A lysine on a strand of MxaD, a protein from Pseudomonadota, lay where the two chains of an antibody Fv met in the starting complex. Every structure and outcome described here was computed, and none came from a binding assay.

Target: MRALALAAAVVAMASGAATAHGPTRQKLVESVEIDKPVEKVWAVIGNFDALSKWHPVIASSVADKGNDIGSTRHLVLKAPGDPSFDEVLDKYDAGAHSYKYEIPKVDPKVLPVNNYTSTLSVSDNGKGGSTVEWKGAFYRGYMLNDPPEDLNDENSVKAVRGVYRAGLDNLKKVVETAP

Starting Fv: VH: EVQLVQSGPELKKPGASVKVSCKASGYTDTDVFMNWVRQAPGQGLEWMGWIDPETGKTTYADDFKGRFVFSLDTSVSTAYLQISSLKAEDTAVYYCERSNSNSNWGQGTLVTVSS VL: DIQVTQSPSSLSASVGDRVTITCITSTDIKKFLNWYQQKPGKVPKLLISGALFTQPGVPSRFSGSGSGTDFTLTISSLQPEDVATYYCLQDESWIETFGQGTKVEIK

Predicted structure:
């Protein structure tokens, strides 16, 4: 028992020292091409409280101050236990078809991130359609040098990318099939 | 552990092109951005941009838009920096670096542009 | 682009001295600042991430502090092996910015 505990401690220390590092800021960009004009796309995504209308994993999205800076949208996910978190609007530019927001606090088991910021935008793709771009920047869900695997950099990025891809793919479908 | 091994030094004339390679070994993680950093002789570090190995998307700092192109060959776990229309001021060491690694930097590639 | 002003550009200190290097950013970057050490002829090495988080193997005499726009790297007791150029990097923005560097020498 002591020899196994010491061997486990030595392996954990060696693994931590060999692969552990402090959190680095992760960045990702996802996009989708939509065969509709920018204003058609912006009509769907442009309100800060609109996320549940187009994102397939969001059950509800309710903002307390609409599109005003400092508005907080409360998100409830389509998952067991109705997990939720808040996002705060930092910048809003309807003319540029862009807004930036952040997550002040979230349970890392719900979304494995810290200090999350994001920008959602749509632009003319030069072909009569639009490019929607969703950018995220964040630290992993565990800020010390020895993260659990599910809260490490790699799995933090995979979780956020999954959220962005699910949303963007469904948005394309919603906008392109709208009457 | 991940190691980044860069191609060897290059000597070029103005107007030529160069392609620097950065091969990741001991590696499978395609979710981590590859950054490129320039250091001219005796000068500080300049962040040039990144490429997302998952999607191939890039971002460039303003000074590096145009003649500088990042690319990937995921079949050989290799990132590339191509510089076209080389100028004397492009003489520098070029580093690749992975965003989520503790100082996991390539060894640098000296590119010298001289008539 | 976010401007990063690092000071001083160089310094000379005695072994055992406390050394302080400062980075000031043009906008609030929360804690999204890194510190790098580059010894002569070597590649840069990450010392501190997220303004505060010391990397494994970095001696305890190195510490980072600050948030918002003002950030500090401190070497509590300078050692001969600390002769290097130190850089901060802001990574809040999609366009990242190095400070211009601080060359540290022993008197």

Numbering runs sequentially along each chain rather than by an antibody scheme. Binder residues are marked heavy-chain or light-chain, and unmarked ones are the target's. The lysine, Lys27, formed a salt bridge with light-chain Glu96 and was flanked by heavy-chain Phe33 and light-chain Trp94. Each round edited the parent sequence, the best design up to that point.

## Round 1

The first variant was heavy-chain Glu54→Trp + light-chain Ser49→Tyr. The glutamate, in CDR-H2, had rested against Arg161, and the framework serine had hydrogen-bonded to the backbone of Pro23.

The pair weakened predicted affinity. The tryptophan found no lasting partner. The tyrosine reached Gly22, Pro23, Tyr139 and Met143, but light-chain Phe32 lost Tyr139 and light-chain Phe53 lost Pro23. The new ring may have crowded its neighbours, although either edit could have been responsible.

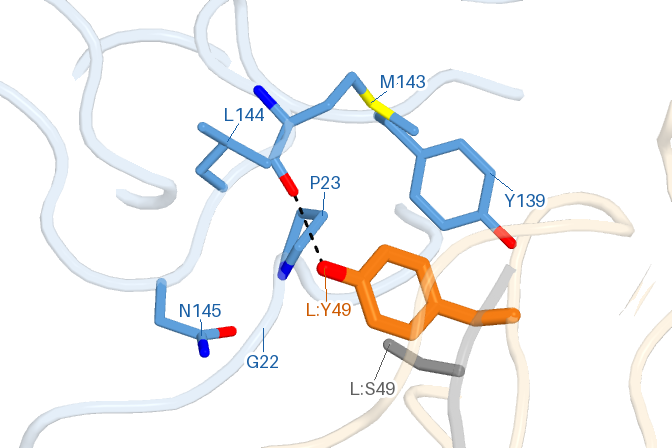
Light-chain Ser49→Tyr is shown near Gly22, Pro23, Tyr139 and Met143, with the old side chain gray, the new one orange and target residues blue. Each close-up shows one of several predicted models, with close polar atoms joined by dashes; the text goes by what most predictions agree on, which may be fewer bonds.

## Round 2

Heavy-chain Lys57→Asn + light-chain Phe53→Ile replaced a CDR-H2 lysine lying against Val29 and a CDR-L2 ring covering Pro23 and Met143.

Swapped into the parent sequence, the edits left modelled binding about the same, and neither was kept. The asparagine only grazed Val29 and Ser31, while the isoleucine held Pro23 but not Met143. A smaller hydrophobic group may have sufficed on this patch.

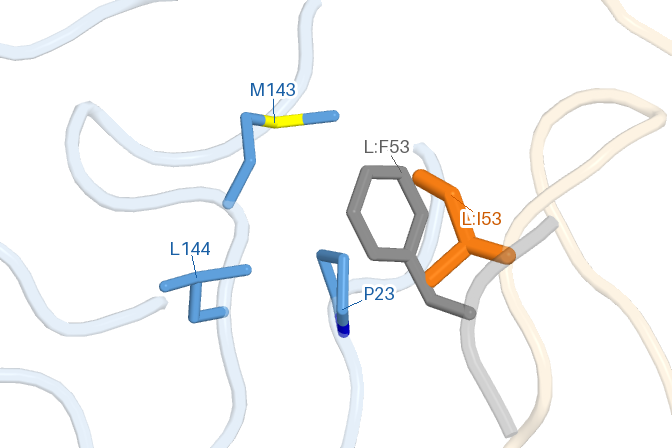
Light-chain Phe53→Ile is shown with Pro23, Met143 and Leu144.

## Round 3

Light-chain Lys30→His altered a CDR-L1 residue that had formed a salt bridge with Glu102.

The variant was predicted to bind more loosely than the parent sequence. Histidine, shorter and mostly uncharged at neutral pH, scarcely reached Glu102, and heavy-chain contacts with Val29 and Arg161 also lapsed. Losing the charge pair was the likely cost.

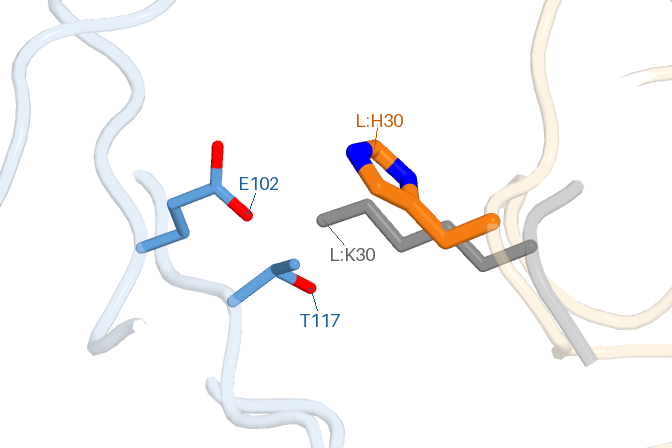
Light-chain Lys30→His appears beside Glu102 and Thr117.

## Round 4

Next came heavy-chain Phe33→Val + light-chain Glu92→Arg. The CDR-H1 phenylalanine had lain over Lys27 and Leu28, and the CDR-L3 glutamate had paired with Lys100.

Predicted affinity fell sharply. The valine retained only Lys27, and the arginine bridged to Glu102 instead of Lys100. Light-chain Trp94 slipped off Leu28 and Val29, and light-chain Asp91 lost its backbone hydrogen bond to Lys27. The smaller side chain, the reversed charge or both probably loosened the hold on this strand.

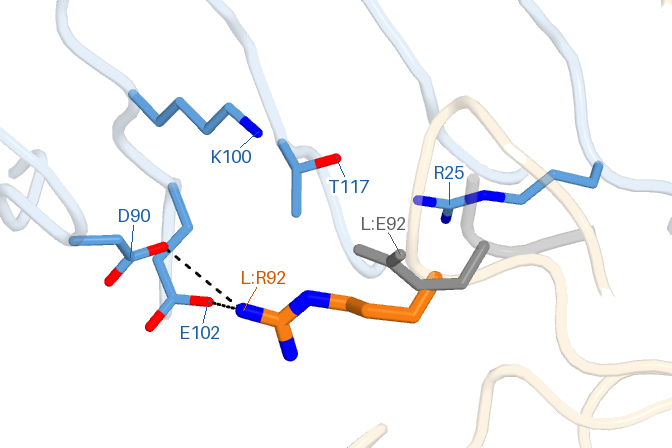
Light-chain Glu92→Arg is drawn among Arg25, Asp90, Lys100, Glu102 and Thr117.

## Round 5

Heavy-chain Phe33→Tyr added a hydroxyl to the ring that covered Lys27 and Leu28.

In the parent sequence, this edit impaired computed binding. The tyrosine kept both contacts and hydrogen-bonded to the backbone of Val29, so the contacts did not explain the loss. Stripping water from the hydroxyl may have cost more than the new bond repaid.

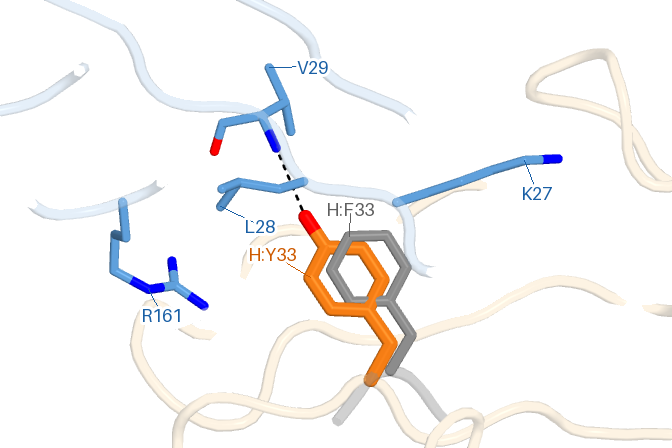
Heavy-chain Phe33→Tyr is shown with Lys27, Leu28, Val29 and Arg161.

## Round 6

Light-chain Ser93→Gln lengthened a CDR-L3 residue whose backbone had hydrogen-bonded to Lys27.

The expected result was a looser binder than the parent sequence. The glutamine merely brushed Lys27 and Lys100, and the hydrogen bond disappeared, as did heavy-chain contacts with Thr24, Val29 and Arg161. Since any side chain leaves the backbone available for bonding, the loss suggested that the loop had shifted.

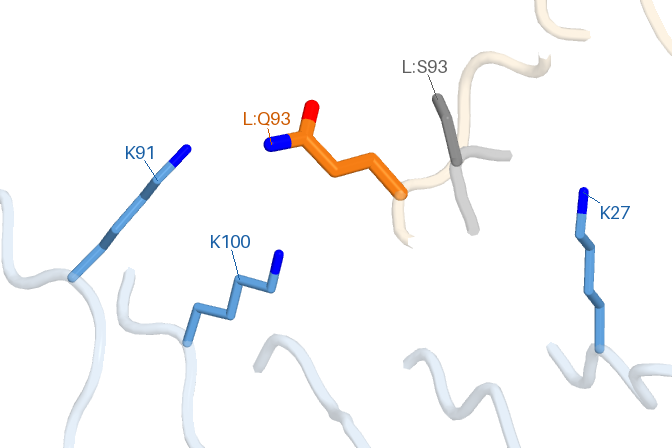
Light-chain Ser93→Gln appears with Lys27, Lys91 and Lys100.

## Round 7

Heavy-chain Ser99→Leu placed a hydrophobic side chain in CDR-H3, where the serine's backbone had hydrogen-bonded to Thr24.

Predicted affinity improved greatly, and this variant became the parent sequence. The leucine made only glancing contact with Thr24, Arg25 and Gln26, the hydrogen bond was gone, and heavy-chain Trp50 left Val29. These contacts did not account for the gain. Leucine may have filled loose space or steadied the short loop.

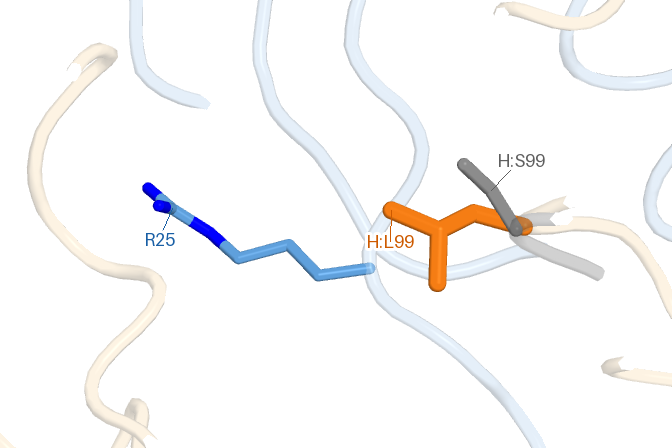
Heavy-chain Ser99→Leu is drawn beside Arg25.

## Round 8

This round combined heavy-chain Asp52→Val + light-chain Trp94→Asp. The CDR-H2 aspartate had just grazed Val29, while the CDR-L3 tryptophan had spanned Lys27, Leu28, Val29, Lys135 and Gly136.

Introduced into the parent sequence, the pair severely impaired modelled binding. The valine had no stable contact, and the new aspartate held only Lys135, through a salt bridge. Light-chain Asp91 and Ser93 lost their backbone hydrogen bonds to Lys27. Removing the broad ring was a plausible cause, though this round could not separate the edits.

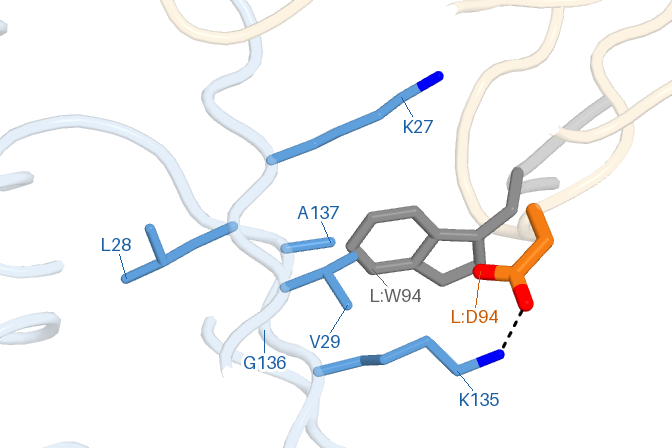
Light-chain Trp94→Asp is shown against Lys27, Leu28, Val29, Lys135, Gly136 and Ala137.

## Round 9

In light-chain Thr54→Glu + light-chain Glu92→Pro, the CDR-L2 threonine had lightly touched Asn145. The original glutamate had bridged to Lys100 and hydrogen-bonded through its backbone to Arg25.

The variant was predicted to bind far more loosely than the parent sequence. The new glutamate only skimmed Gly22 and Asn145, and the proline Arg25 and Thr117. CDR-L3 also lost its backbone bonds to Lys27. Proline has neither a charge nor an amide hydrogen and may have distorted the loop, but it was not tested alone.

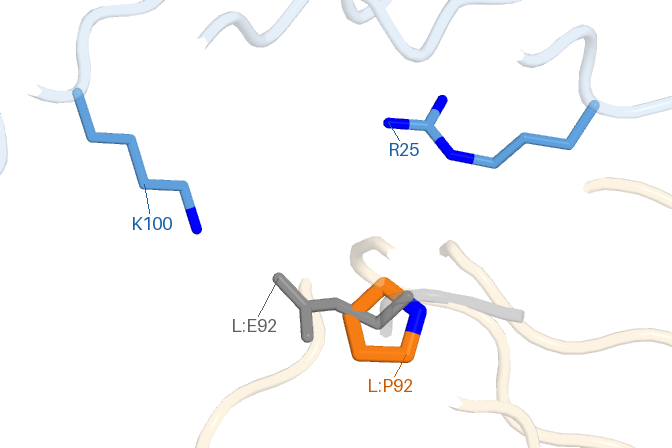
Light-chain Glu92→Pro appears with Arg25 and Lys100.

## Round 10

Light-chain Trp94→Asp was then made by itself, removing the ring that lay across Lys27 to Val29, Lys135 and Gly136.

This single edit greatly weakened predicted affinity. The aspartate again paired with Lys135 and abandoned the rest, and light-chain Asp91 lost its backbone bond to Lys27. A salt bridge apparently could not replace a flat surface covering neighbouring strands. This edit alone could explain the loss in round 8.

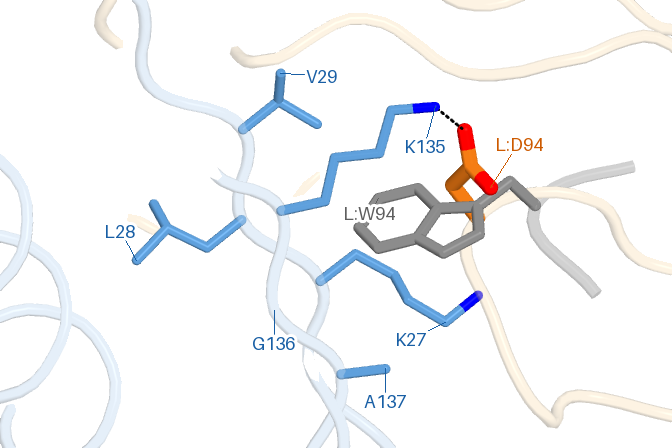
Light-chain Trp94→Asp, made alone, is drawn with Lys27, Leu28, Val29, Lys135, Gly136 and Ala137.

## Round 11

Heavy-chain Glu54→Tyr replaced a residue that now formed a salt bridge with Arg161 but also sat near the like-charged Glu30.

Placed in the parent sequence, the edit made no appreciable difference to computed binding and was not retained. The tyrosine lay against Arg161. Ring contact and relief from repulsion may together have offset the lost salt bridge.

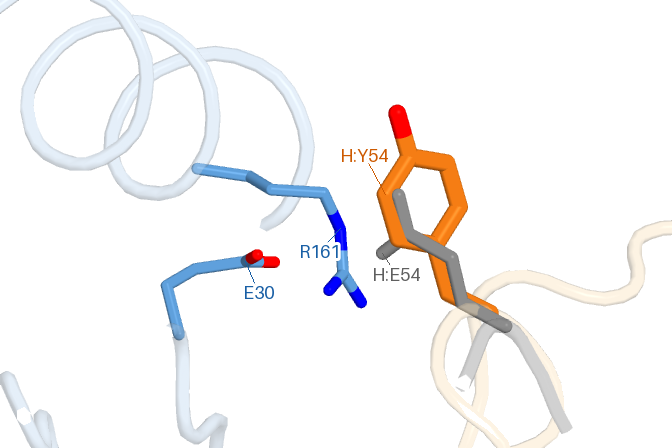
Heavy-chain Glu54→Tyr is shown with Glu30 and Arg161.

## Round 12

Heavy-chain Ser101→Glu put a charge in CDR-H3, where the serine had rested against His21.

Binding was expected to be looser than that of the parent sequence. The glutamate made only faint contact with Ala20, His21, Pro147, Asn152 and Asp153, and heavy-chain Asp52 took over the Arg161 salt bridge from heavy-chain Glu54. A longer, acidic side chain was probably ill suited to a spot beside Asp153.

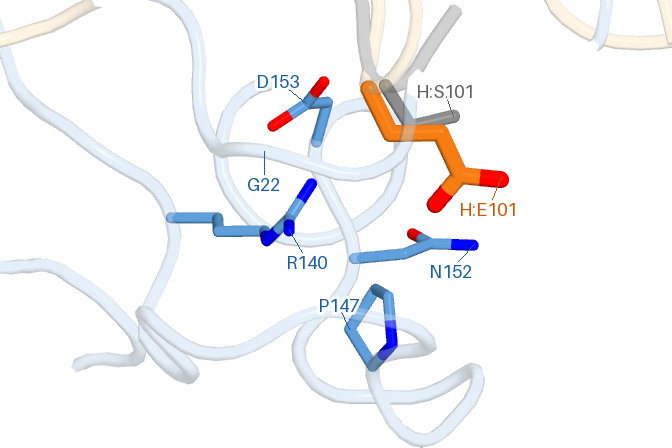
Heavy-chain Ser101→Glu is shown near Gly22, Arg140, Pro147, Asn152 and Asp153, with the old binder laid onto the new pose.

## Round 13

Light-chain Ser93→Tyr + light-chain Trp94→Asp changed adjacent residues: the serine bonded to Lys27 through its backbone, and the tryptophan spanning the strands.

Predicted affinity dropped steeply. The tyrosine kept the backbone bond and reached Lys135, Gly136 and Ala137, while the aspartate again bridged to Lys135. Neither covered Leu28 or Val29, which may be why a ring one position earlier did not make up for the tryptophan.

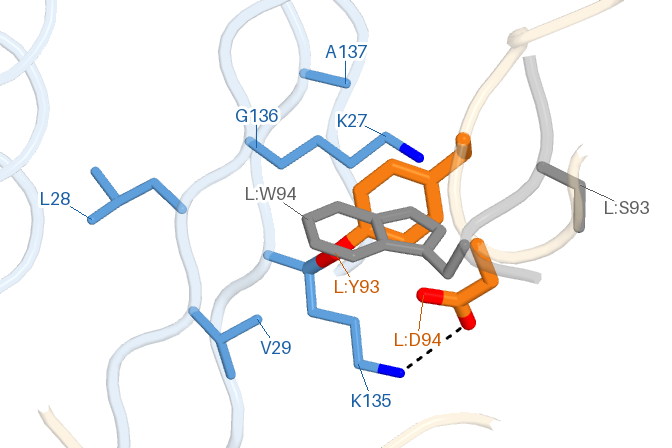
Light-chain Ser93→Tyr + light-chain Trp94→Asp are drawn with Lys27, Leu28, Val29, Lys135, Gly136 and Ala137.

## Round 14

Heavy-chain Lys57→Ile replaced a lysine that by now had no persistent target contact.

Swapped into the parent sequence, the edit impaired modelled binding. The isoleucine settled against Val29, as did heavy-chain Trp50, but light-chain Trp94 lost that residue and light-chain Gly50 lost a backbone bond to Tyr139. The new hydrophobic contact may have displaced better ones.

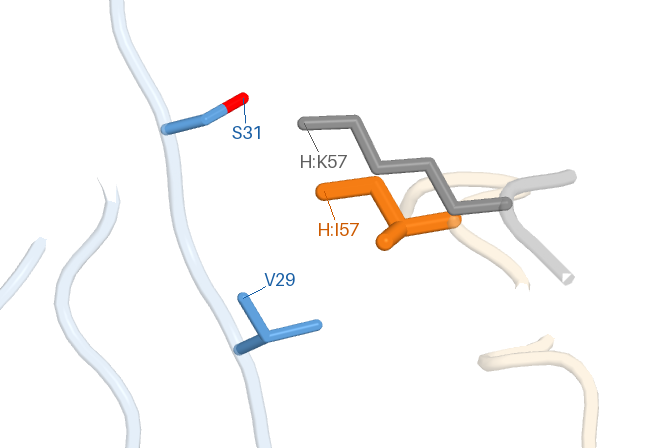
Heavy-chain Lys57→Ile appears beside Val29 and Ser31.

## Round 15

Light-chain Lys31→Phe altered a CDR-L1 residue in only marginal contact with Tyr139.

The predicted binder was much looser than the parent sequence. The phenylalanine touched Tyr139 just as lightly and no other contact changed, so the contacts offered no explanation. The lysine may have mattered through longer-range electrostatics or the shape of its loop.

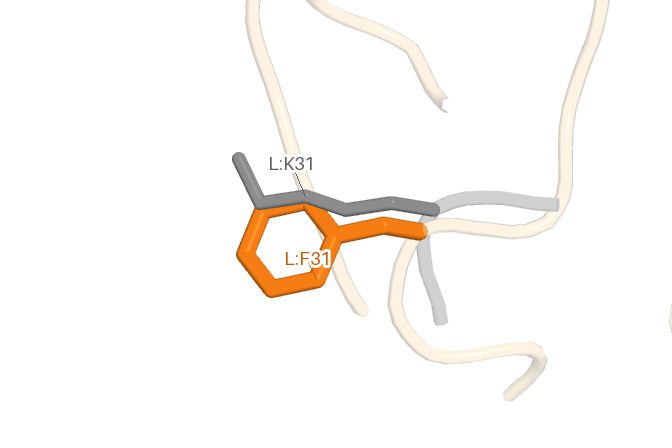
Light-chain Lys31→Phe is shown with no target residue close enough to be drawn.

## Round 16

Heavy-chain Thr55→Ser + light-chain Gln55→His paired a CDR-H2 position that made no steady contact with a CDR-L2 glutamine that lay against Gly22 and hydrogen-bonded to its backbone.

The pair improved predicted affinity, and both edits were kept. The serine stayed clear of the target, while the histidine rested on Gly22 and bonded to the backbone of Pro23. Heavy-chain Leu99 closed onto Thr24, and heavy-chain Ser101 gained a hydrogen bond to Asp153. The Fv may have seated more snugly on this loop, though neither edit was isolated.

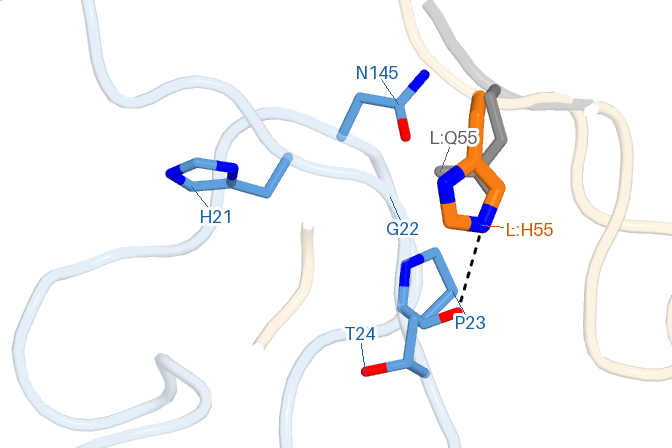
Light-chain Gln55→His is drawn with His21, Gly22, Pro23, Thr24 and Asn145.

## What the predictions favored

The best design carried heavy-chain Thr55→Ser + heavy-chain Ser99→Leu + light-chain Gln55→His. It was predicted to bind far better than the starting Fv, with a confidently modelled interface.

Final Fv: VH: EVQLVQSGPELKKPGASVKVSCKASGYTDTDVFMNWVRQAPGQGLEWMGWIDPESGKTTYADDFKGRFVFSLDTSVSTAYLQISSLKAEDTAVYYCERLNSNSNWGQGTLVTVSS VL: DIQVTQSPSSLSASVGDRVTITCITSTDIKKFLNWYQQKPGKVPKLLISGALFTHPGVPSRFSGSGSGTDFTLTISSLQPEDVATYYCLQDESWIETFGQGTKVEIK

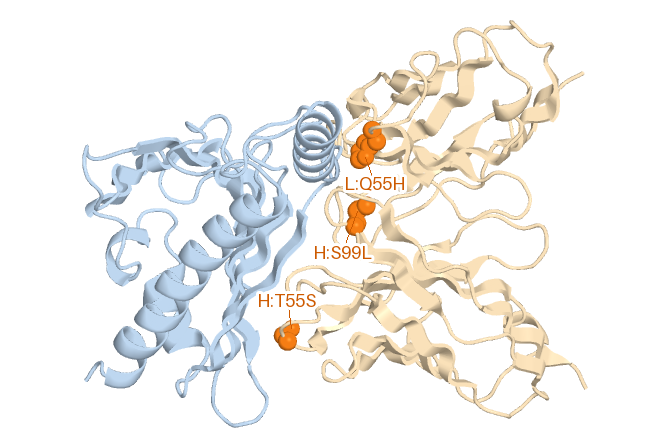
The final complex shows the target in pale blue, the binder in pale orange and the side chains that differ from the start as orange spheres.

The predictions favored aromatic cover over Lys27, Leu28 and Val29, supplied by light-chain Trp94 and by heavy-chain Phe33 without an added hydroxyl. Beside these rings, the best design kept the backbone bonds from light-chain Asp91, Glu92 and Ser93 to Arg25 and Lys27. It also matched charges, setting light-chain Glu96 against Lys27, light-chain Glu92 against Lys100 and light-chain Lys30 against Glu102.

Along His21 to Thr24, the models preferred hydrophobic leucine at heavy-chain 99, small polar serine at heavy-chain 101, and histidine at light-chain 55 when accompanied by heavy-chain Ser55. Heavy-chain 54, facing Arg161, accepted either glutamate or tyrosine.

The predictions argued against exchanging light-chain Trp94 for a charge, disturbing the CDR-L3 backbone, placing an acid beside Asp153, or making heavy-chain Lys57 or light-chain Lys31 hydrophobic. New contacts alone were a poor guide, since they often came at the expense of established ones.